# Swaps on a three-helix minibinder against palmitoyl-protein hydrolase

## The surface and the starting design

The target is palmitoyl-protein hydrolase from *Oikopleura dioica*, or possibly one domain of it. The binder covers a largely greasy surface, rich in methionine, leucine, isoleucine and phenylalanine, with polar loops and a histidine around its edges. No laboratory affinities support the binding calls here; structures and outcomes alike are computed.

Target sequence: MGDTWDVELYVYDLSQGMAAMMSMPLLGFQLEAIYHTAIVYNGVEFYFGGGGIDQSRPGGTHLGAPMRKVNLGKTHVDPCTFNEWVRAMGTSEYRGDAYAILMHNCNNFSEDASQFLVQKSIPAEILEMPKKVLGTPLGKIIEQQFGNIKITPEQL

Starting binder sequence: SKEERRRRLFREALRLVREHYRENGRPLSDETIFVLHLFVVMAVEGDMSDDEFRDFIREYLRRQ

Predicted complex (target, then binder):
Amino acid sequence: MGDTWDVELYVYDLSQGMAAMMSMPLLGFQLEAIYHTAIVYNGVEFYFGGGGIDQSRPGGTHLGAPMRKVNLGKTHVDPCTFNEWVRAMGTSEYRGDAYAILMHNCNNFSEDASQFLVQKSIPAEILEMPKKVLGTPLGKIIEQQFGNIKITPEQL
Amino acid sequence: SKEERRRRLFREALRLVREHYRENGRPLSDETIFVLHLFVVMAVEGDMSDDEFRDFIREYLRRQ
């Protein structure tokens, strides 16, 4: 049995609690959050966005503290191997120009990283949120307006 | 129309968020843009007034 590393999922609410305040009347169900997630492994937070795969200290992004931390388990995948996997994914499936807010976002990266590291899915409600939203009466409006939104850094 | 109102409210929300993020050194991300569009859709379909929506965006920024 070699060395193991803990794998965690940090879960953030992009709406800062405000989607939960409004979602039931408009969507017909309660959204707890608009989820963003990241994988924390070996003291580093890994996440995917429009600029590609990036890293920070755990909890060190502009999103502040995560709303919750989920223990995904332990992996025998060492830091060298994981960093090599991250680099390979970042030049292929998870290039920044492949980012799509609804169907190829940070949560998809977190799912693929979780599968690679510990052969487990991230919590299903995180991956199911886009489908639930798109299945509501407002979903057609949302899909038409936001389906493939890409934002460049210059839009600041 | 509702579409025109959504565009107008989005522009206003984006202006407020960009000013706040610039003042705080925070980049505007695809995720933030999506959240603003969602808030605008919810505000228009929920008949939120312009003043209520502006206050809603200010509260969102206060929590940042």

The binder is a 64-residue minibinder. Its second helix lies across the middle of the site, where Phe34 meets the target's Ile34, Ile101, Leu102 and Phe146, and Met42 meets the target's Met22 and Leu26. The third helix adds Phe56 against the target's Met18 and Met22, and Tyr60 and Arg63 beside the target's loop at Leu14 to Gln16. At the rim, Glu31 hydrogen-bonds to the target's His36, while Arg26 and Pro27 rest against its His62.

Each mutant below is built on the best design so far and compared with it.

## Phenylalanine 56 to lysine

The phenylalanine 56 to lysine mutant behaves as a compromised binder in the prediction, and the swap is dropped. Phe56, on the third helix, sits against the target's Met18 and Met22. Lys56 still touches Met18 and reaches Met21, but it brings a positive charge to a cluster of greasy methionines, which probably explains the loss. Glu31 also shifts its hydrogen bond from the target's His36 to its Tyr99.

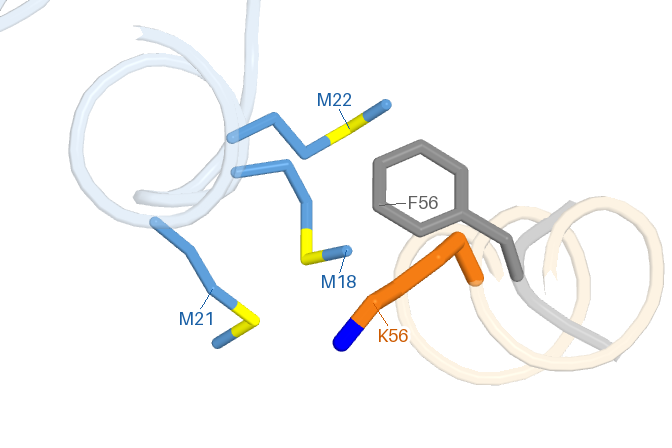
Phenylalanine 56 (gray) to lysine (orange), with the target's Met18, Met21 and Met22 in blue. These views use one predicted model apiece and draw its polar contacts as dashes; the text counts only contacts that most of the models share.

## Arginine 6 to glutamine, proline 27 to leucine, valine 35 to isoleucine, valine 41 to asparagine

The predicted call for this four-swap mutant is reduced binding, so none of the four is kept. Gln6 keeps only a marginal contact with the target's Ile141, and Leu27 loses the contact Pro27 made with His62. Ile35 does well locally, holding the target's Leu14 and Ile34 and adding Ser15. Asn41 replaces a valine that lay against the target's Ile141 and Phe146, and leaves only slight contact there. A polar amide in that greasy spot is a plausible cost, but the swaps came together and the blame cannot be divided.

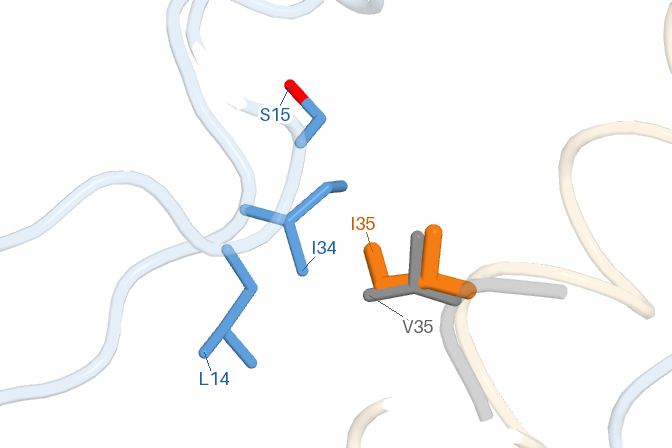
Valine 35 to isoleucine, with the target's Leu14, Ser15 and Ile34.

## Glutamate 45 to asparagine

The predicted affinity of the glutamate 45 to asparagine mutant exceeds that of the starting design, and Asn45 is carried forward. Glu45, near the end of the second helix, lies against the target's Leu138, a greasy neighbor for a charged group. Asn45 gives up that contact, and its side chain hydrogen-bonds to the backbone of the target's Leu26. Removing a charge while gaining a polar partner likely accounts for the improvement. Nearby, Met42 now also reaches the target's Leu27, and Met48 meets Leu26.

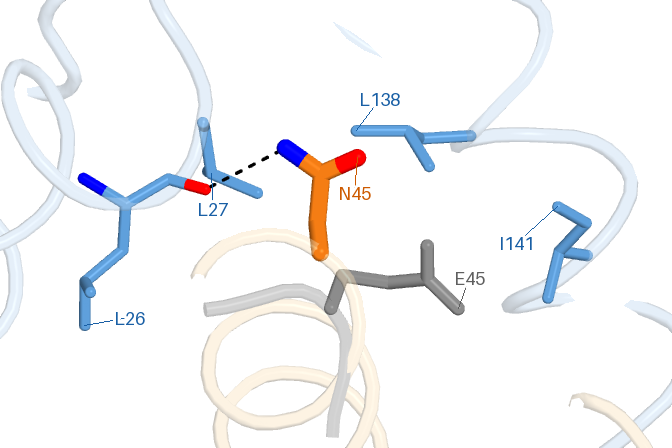
Glutamate 45 to asparagine, with the target's Leu26, Leu27, Leu138 and Ile141.

## Glutamate 31 to lysine

Between the glutamate 31 to lysine mutant and the best design so far, the predicted advantage goes to the latter, and Glu31 stays. Glu31 rests against the target's Leu14 and His36 and hydrogen-bonds to His36. Lys31 touches the same two residues without the hydrogen bond. The reversal of charge beside a histidine is the likely reason for the decline.

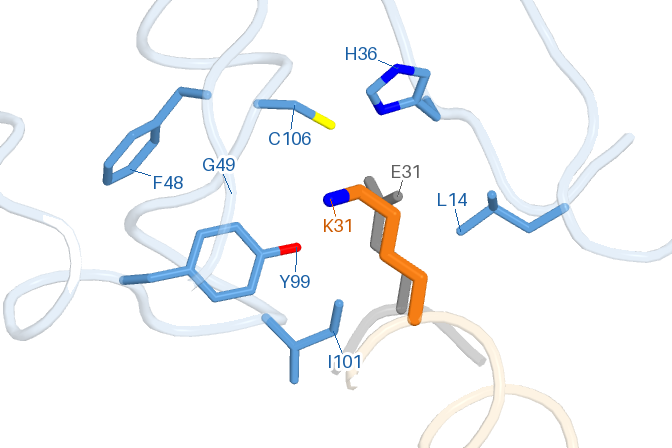
Glutamate 31 to lysine, with the target's Leu14, His36, Phe48, Gly49, Tyr99, Ile101 and Cys106.

## Arginine 7 to glutamine, isoleucine 33 to valine, methionine 42 to glutamine, phenylalanine 56 to methionine

With these four swaps, the binder is expected to rank far below the best design so far, and all are dropped. Position 7 has no steady target contact before or after. Val33 keeps the target's Phe146 and adds Gln145, and Met56 holds the same two methionines as Phe56 did. Gln42 hydrogen-bonds to the backbone of the target's Met22 but loses Leu27. Elsewhere, Pro27 leaves His62 and His37 leaves Phe146. Putting a polar group at position 42, among greasy residues, is a reasonable suspect, though this mutant cannot isolate it.

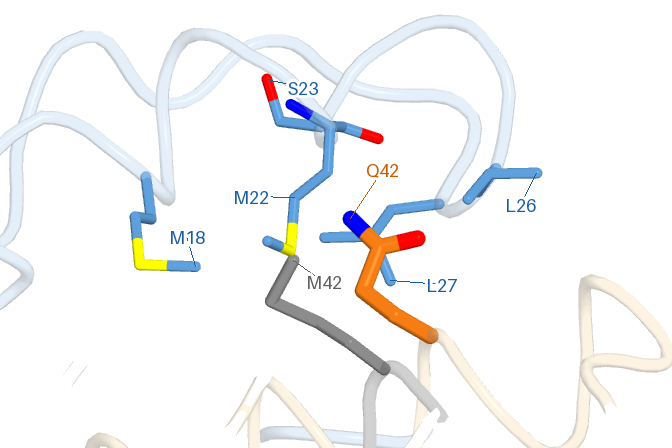
Methionine 42 to glutamine, with the target's Met18, Met22, Ser23, Leu26 and Leu27.

## Isoleucine 33 to leucine

Against the target, the isoleucine 33 to leucine mutant is predicted to perform on par with the best design so far, which stays unchanged. Ile33 lies on the second helix against the target's Phe146; Leu33 turns up against Ile149 and Ile151 instead. Both side chains are greasy and of similar size, so trading one greasy contact for others plausibly leaves the balance even.

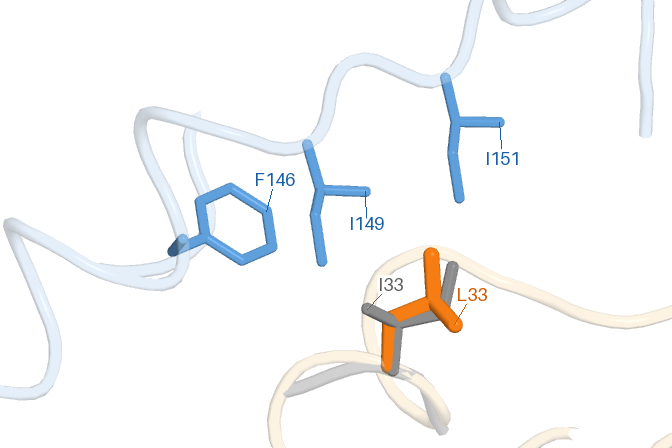
Isoleucine 33 to leucine, with the target's Phe146, Ile149 and Ile151.

## Histidine 37 to alanine

The histidine 37 to alanine mutant behaves as a binder equivalent to the best design so far, by prediction, and His37 is retained. The His37 side chain hydrogen-bonds to the backbone of the target's Gln145 and lies against Gln145 and Phe146. Ala37 keeps only Phe146. Meanwhile Arg6 and the backbone of Glu3 hydrogen-bond to Gln145, and Phe10 moves onto Phe146. These new contacts may make up for the lost imidazole.

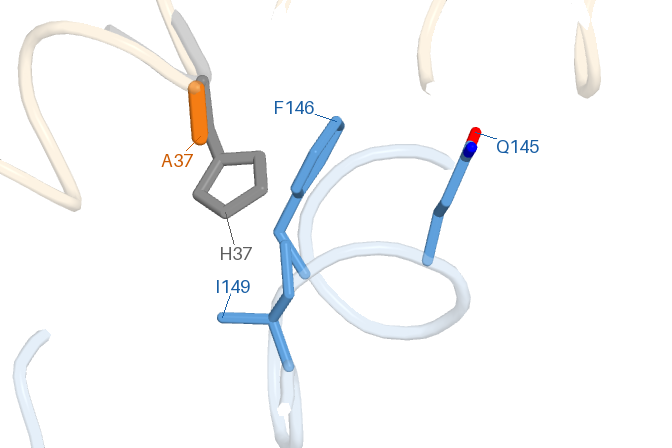
Histidine 37 to alanine, with the target's Gln145, Phe146 and Ile149.

## Glutamate 3 to arginine

The predicted call for the glutamate 3 to arginine mutant is no change in binding, and Glu3 remains for now. The residue is near the start of the first helix, and neither side chain holds a steady contact with the target. Even a full reversal of charge would be expected to matter little there.

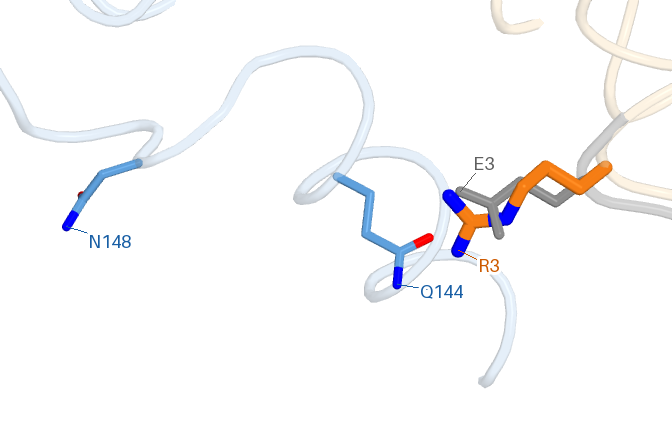
Glutamate 3 to arginine, with the target's Gln144 and Asn148.

## Glycine 46 to tyrosine

The predicted affinity of the glycine 46 to tyrosine mutant trails that of the best design so far by a wide margin, and Gly46 stays. Gly46 sits at the end of the second helix, only just within reach of the target's Leu26. Tyr46 gains contact with Pro25 and Leu26, yet its neighbors suffer: Asn45 loses its hydrogen bond to the Leu26 backbone, Met48 leaves Leu26, and Met42 leaves Leu27. The ring is probably too bulky for this spot.

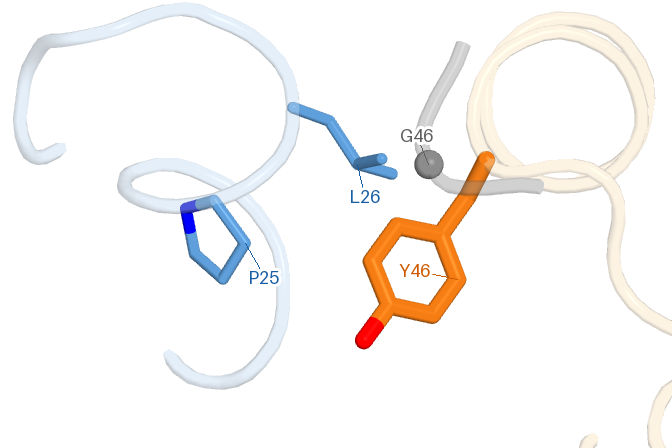
Glycine 46 to tyrosine, with the target's Pro25 and Leu26.

## Leucine 28 to phenylalanine, leucine 38 to methionine, arginine 63 to phenylalanine, glutamine 64 to leucine

Set against the best design so far, this mutant is at a large predicted disadvantage, and its swaps are dropped. Phe28 gains the target's Leu156, Met38 keeps Ile34 and adds Ile142, and Leu64 settles on Gln16. Phe63 still covers Gln16 and Met18 but cannot make the side-chain hydrogen bond Arg63 gives to the Gln16 backbone. Arg26 also loses its contact with His62. Losing the polar arginine at the rim may contribute, but the combined test does not prove it.

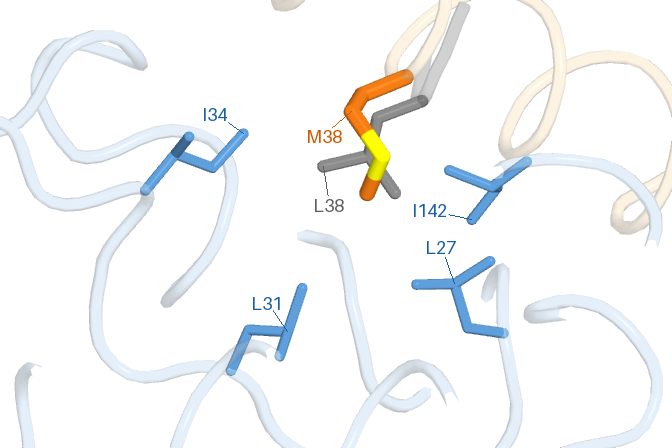
Leucine 38 to methionine, with the target's Leu27, Leu31, Ile34 and Ile142.

## Glutamate 31 to aspartate, histidine 37 to arginine, valine 41 to isoleucine, tyrosine 60 to tryptophan

With these four swaps, the binder likely ranks alongside the best design so far, and none is carried forward. Asp31 keeps the negative charge but hydrogen-bonds to the target's Tyr99 rather than His36. Arg37 hydrogen-bonds to Gln145 and stays on Phe146. Ile41 exchanges Leu138 for Ile141 and Ile142. Trp60 reproduces every contact of Tyr60, including the hydrogen bond to the Leu14 backbone. Each swap broadly preserves the character of its position, which fits the even result, although gains and losses could be canceling out.

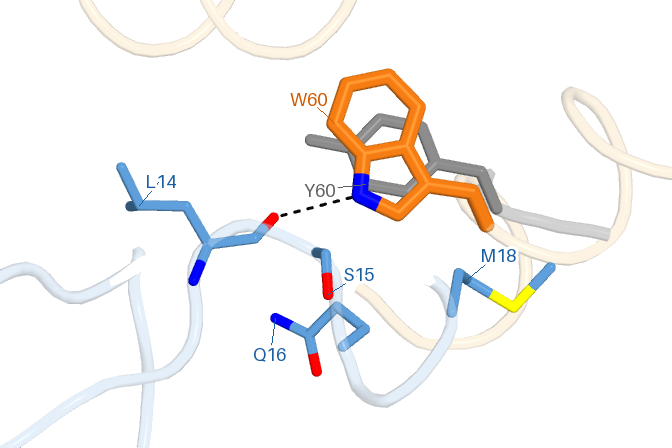
Tyrosine 60 to tryptophan, with the target's Leu14, Ser15, Gln16 and Met18.

## Phenylalanine 10 to glutamine, glutamate 31 to methionine, phenylalanine 39 to alanine, tyrosine 60 to aspartate

Against the target, this mutant is predicted to perform far worse than the best design so far, and it is set aside. Its modelled placement is too uncertain for any new contacts to be read. What is at stake is clearer: Glu31's hydrogen bond to His36, Phe39's contact with Ser15 and Met18, and Tyr60's grip on the Leu14 loop. Phe10 had no steady contact. Losing two aromatic side chains from the interface probably hurts, but the share of each swap is unknown.

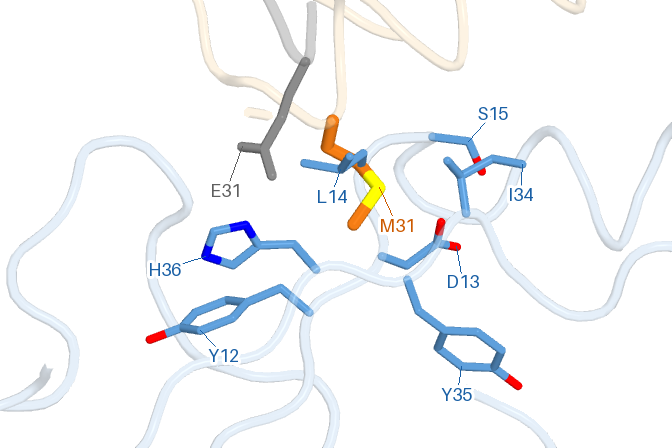
Glutamate 31 to methionine, laid onto the earlier design's pose, with the target's Tyr12, Asp13, Leu14, Ser15, Ile34, Tyr35 and His36.

## Aspartate 30 to glutamate

The aspartate 30 to glutamate mutant behaves as an improved binder in the prediction, and Glu30 joins Asn45 in the best design so far. Asp30, at the start of the second helix, makes only marginal contact with the target's Gly50, Tyr99 and Phe146. Glu30 carries the same charge on a longer side chain and lies against Tyr99, Ile149 and Ile151. The extra reach is the likely source of the gain.

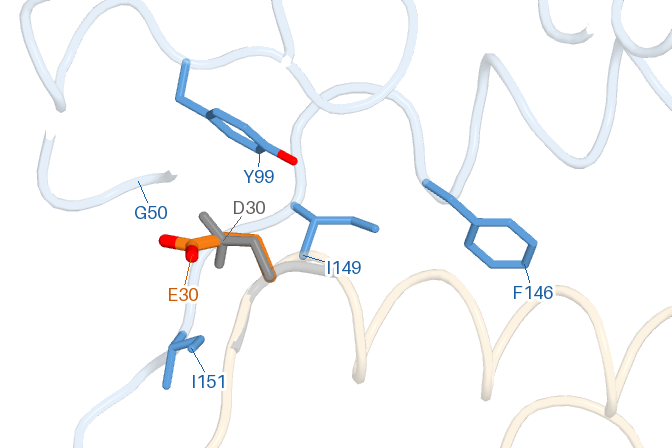
Aspartate 30 to glutamate, with the target's Gly50, Tyr99, Phe146, Ile149 and Ile151.

## Glutamate 3 to arginine, serine 29 to threonine, leucine 38 to isoleucine, tyrosine 60 to tryptophan

The predicted call for this mutant is enhanced binding, and all four swaps are carried forward. Arg3 and Thr29 have no steady target contact. Ile38 keeps the target's Ile34 and adds Ile142, while Trp60 again matches the contacts of Tyr60. Val35 gains Ile34, and Phe39 gives up Met18. Better greasy contact around position 38 may help, but the swaps are not separated, and the contacts do not settle which of them matter.

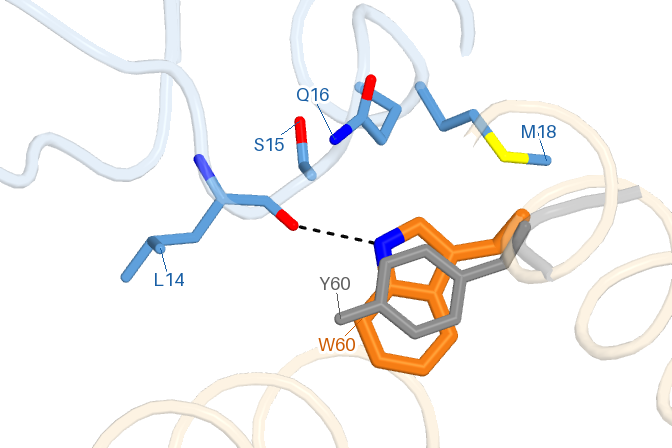
Tyrosine 60 to tryptophan, with the target's Leu14, Ser15, Gln16 and Met18.

## Glutamate 30 to valine, phenylalanine 34 to valine, phenylalanine 39 to valine, arginine 63 to asparagine

The predicted affinity of this mutant falls far short of the best design so far, and all four swaps are rejected. Again the modelled pose is too unsure to show new contacts. The swaps remove Glu30 from Tyr99, Phe34 from Ile34, Ile101, Leu102 and Phe146, Phe39 from Ser15, and Arg63 from Gln16 and Met18. Shrinking two aromatic residues to valine likely leaves greasy surface poorly covered, though no single swap can be blamed.

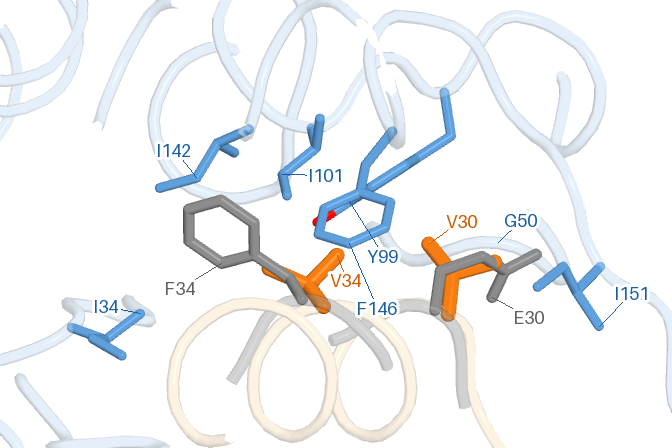
Glutamate 30 to valine and phenylalanine 34 to valine, with the target's Ile34, Gly50, Tyr99, Ile101, Ile142, Phe146 and Ile151.

## Methionine 42 to glutamine

Comparing the methionine 42 to glutamine mutant with the best design so far, the predicted advantage lies with the latter, and Met42 stays. Met42 lies against the target's Met22, Leu26 and Leu27. Gln42 hydrogen-bonds to the backbone of Ala19 and keeps Met22 and Leu26, but loses Leu27, and Asn45 loses its hydrogen bond to Leu26. A polar amide is probably a poor match for this greasy pocket, even with a hydrogen bond of its own.

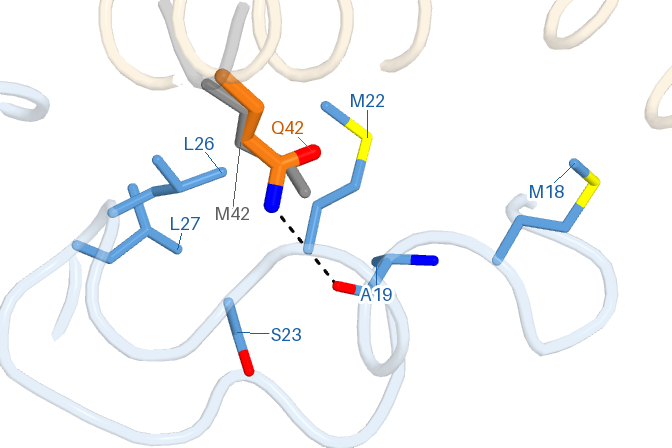
Methionine 42 to glutamine, with the target's Met18, Ala19, Met22, Ser23, Leu26 and Leu27.

## The overall best design

The overall best design carries Arg3, Thr29, Glu30, Ile38, Asn45 and Trp60, and is predicted to bind far better than the starting design.

Final binder sequence: SKRERRRRLFREALRLVREHYRENGRPLTEETIFVLHIFVVMAVNGDMSDDEFRDFIREWLRRQ

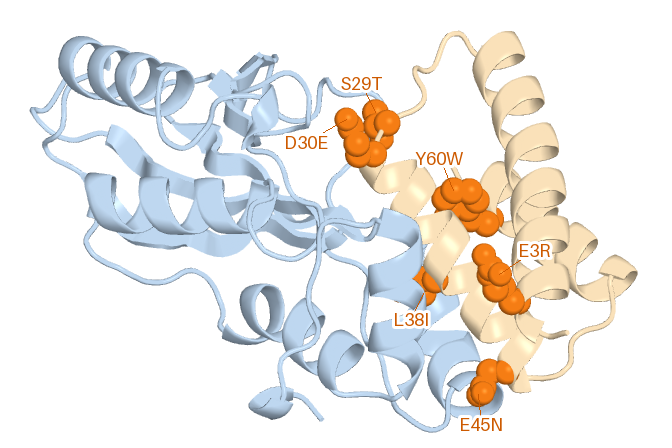
The whole final complex, target in pale blue and binder in pale orange, with the side chains that differ from the start as orange spheres.

## What this target wants from a binder

The predictions favor a greasy second helix across the center of the site. Position 42 wants an unbranched greasy side chain such as methionine; glutamine is predicted to be worse there even as a lone swap. Position 34 appears to want a large aromatic, as does 39, but the evidence comes only from combined swaps. Position 38 accepts isoleucine, and position 33 tolerates leucine.

On the third helix, position 56 favors a greasy residue over lysine. Position 60 suits an aromatic: tryptophan appears in one neutral and one improved combination, so its own benefit is unproven. Arginine 63 looks worth keeping for its hydrogen bond to the Gln16 backbone, again on combined evidence.

At the rim, position 31 favors a negative charge near the target's His36 and Tyr99, and position 30 favors glutamate over the shorter aspartate. Asparagine at 45 is the clearest polar gain, through the Leu26 backbone. Position 37 is forgiving, and position 3 alone makes little difference.

The predictions advise against placing lysine at 31 or 56, polar groups in the methionine and leucine pocket, or bulk at glycine 46, where new contacts come at the expense of better ones nearby.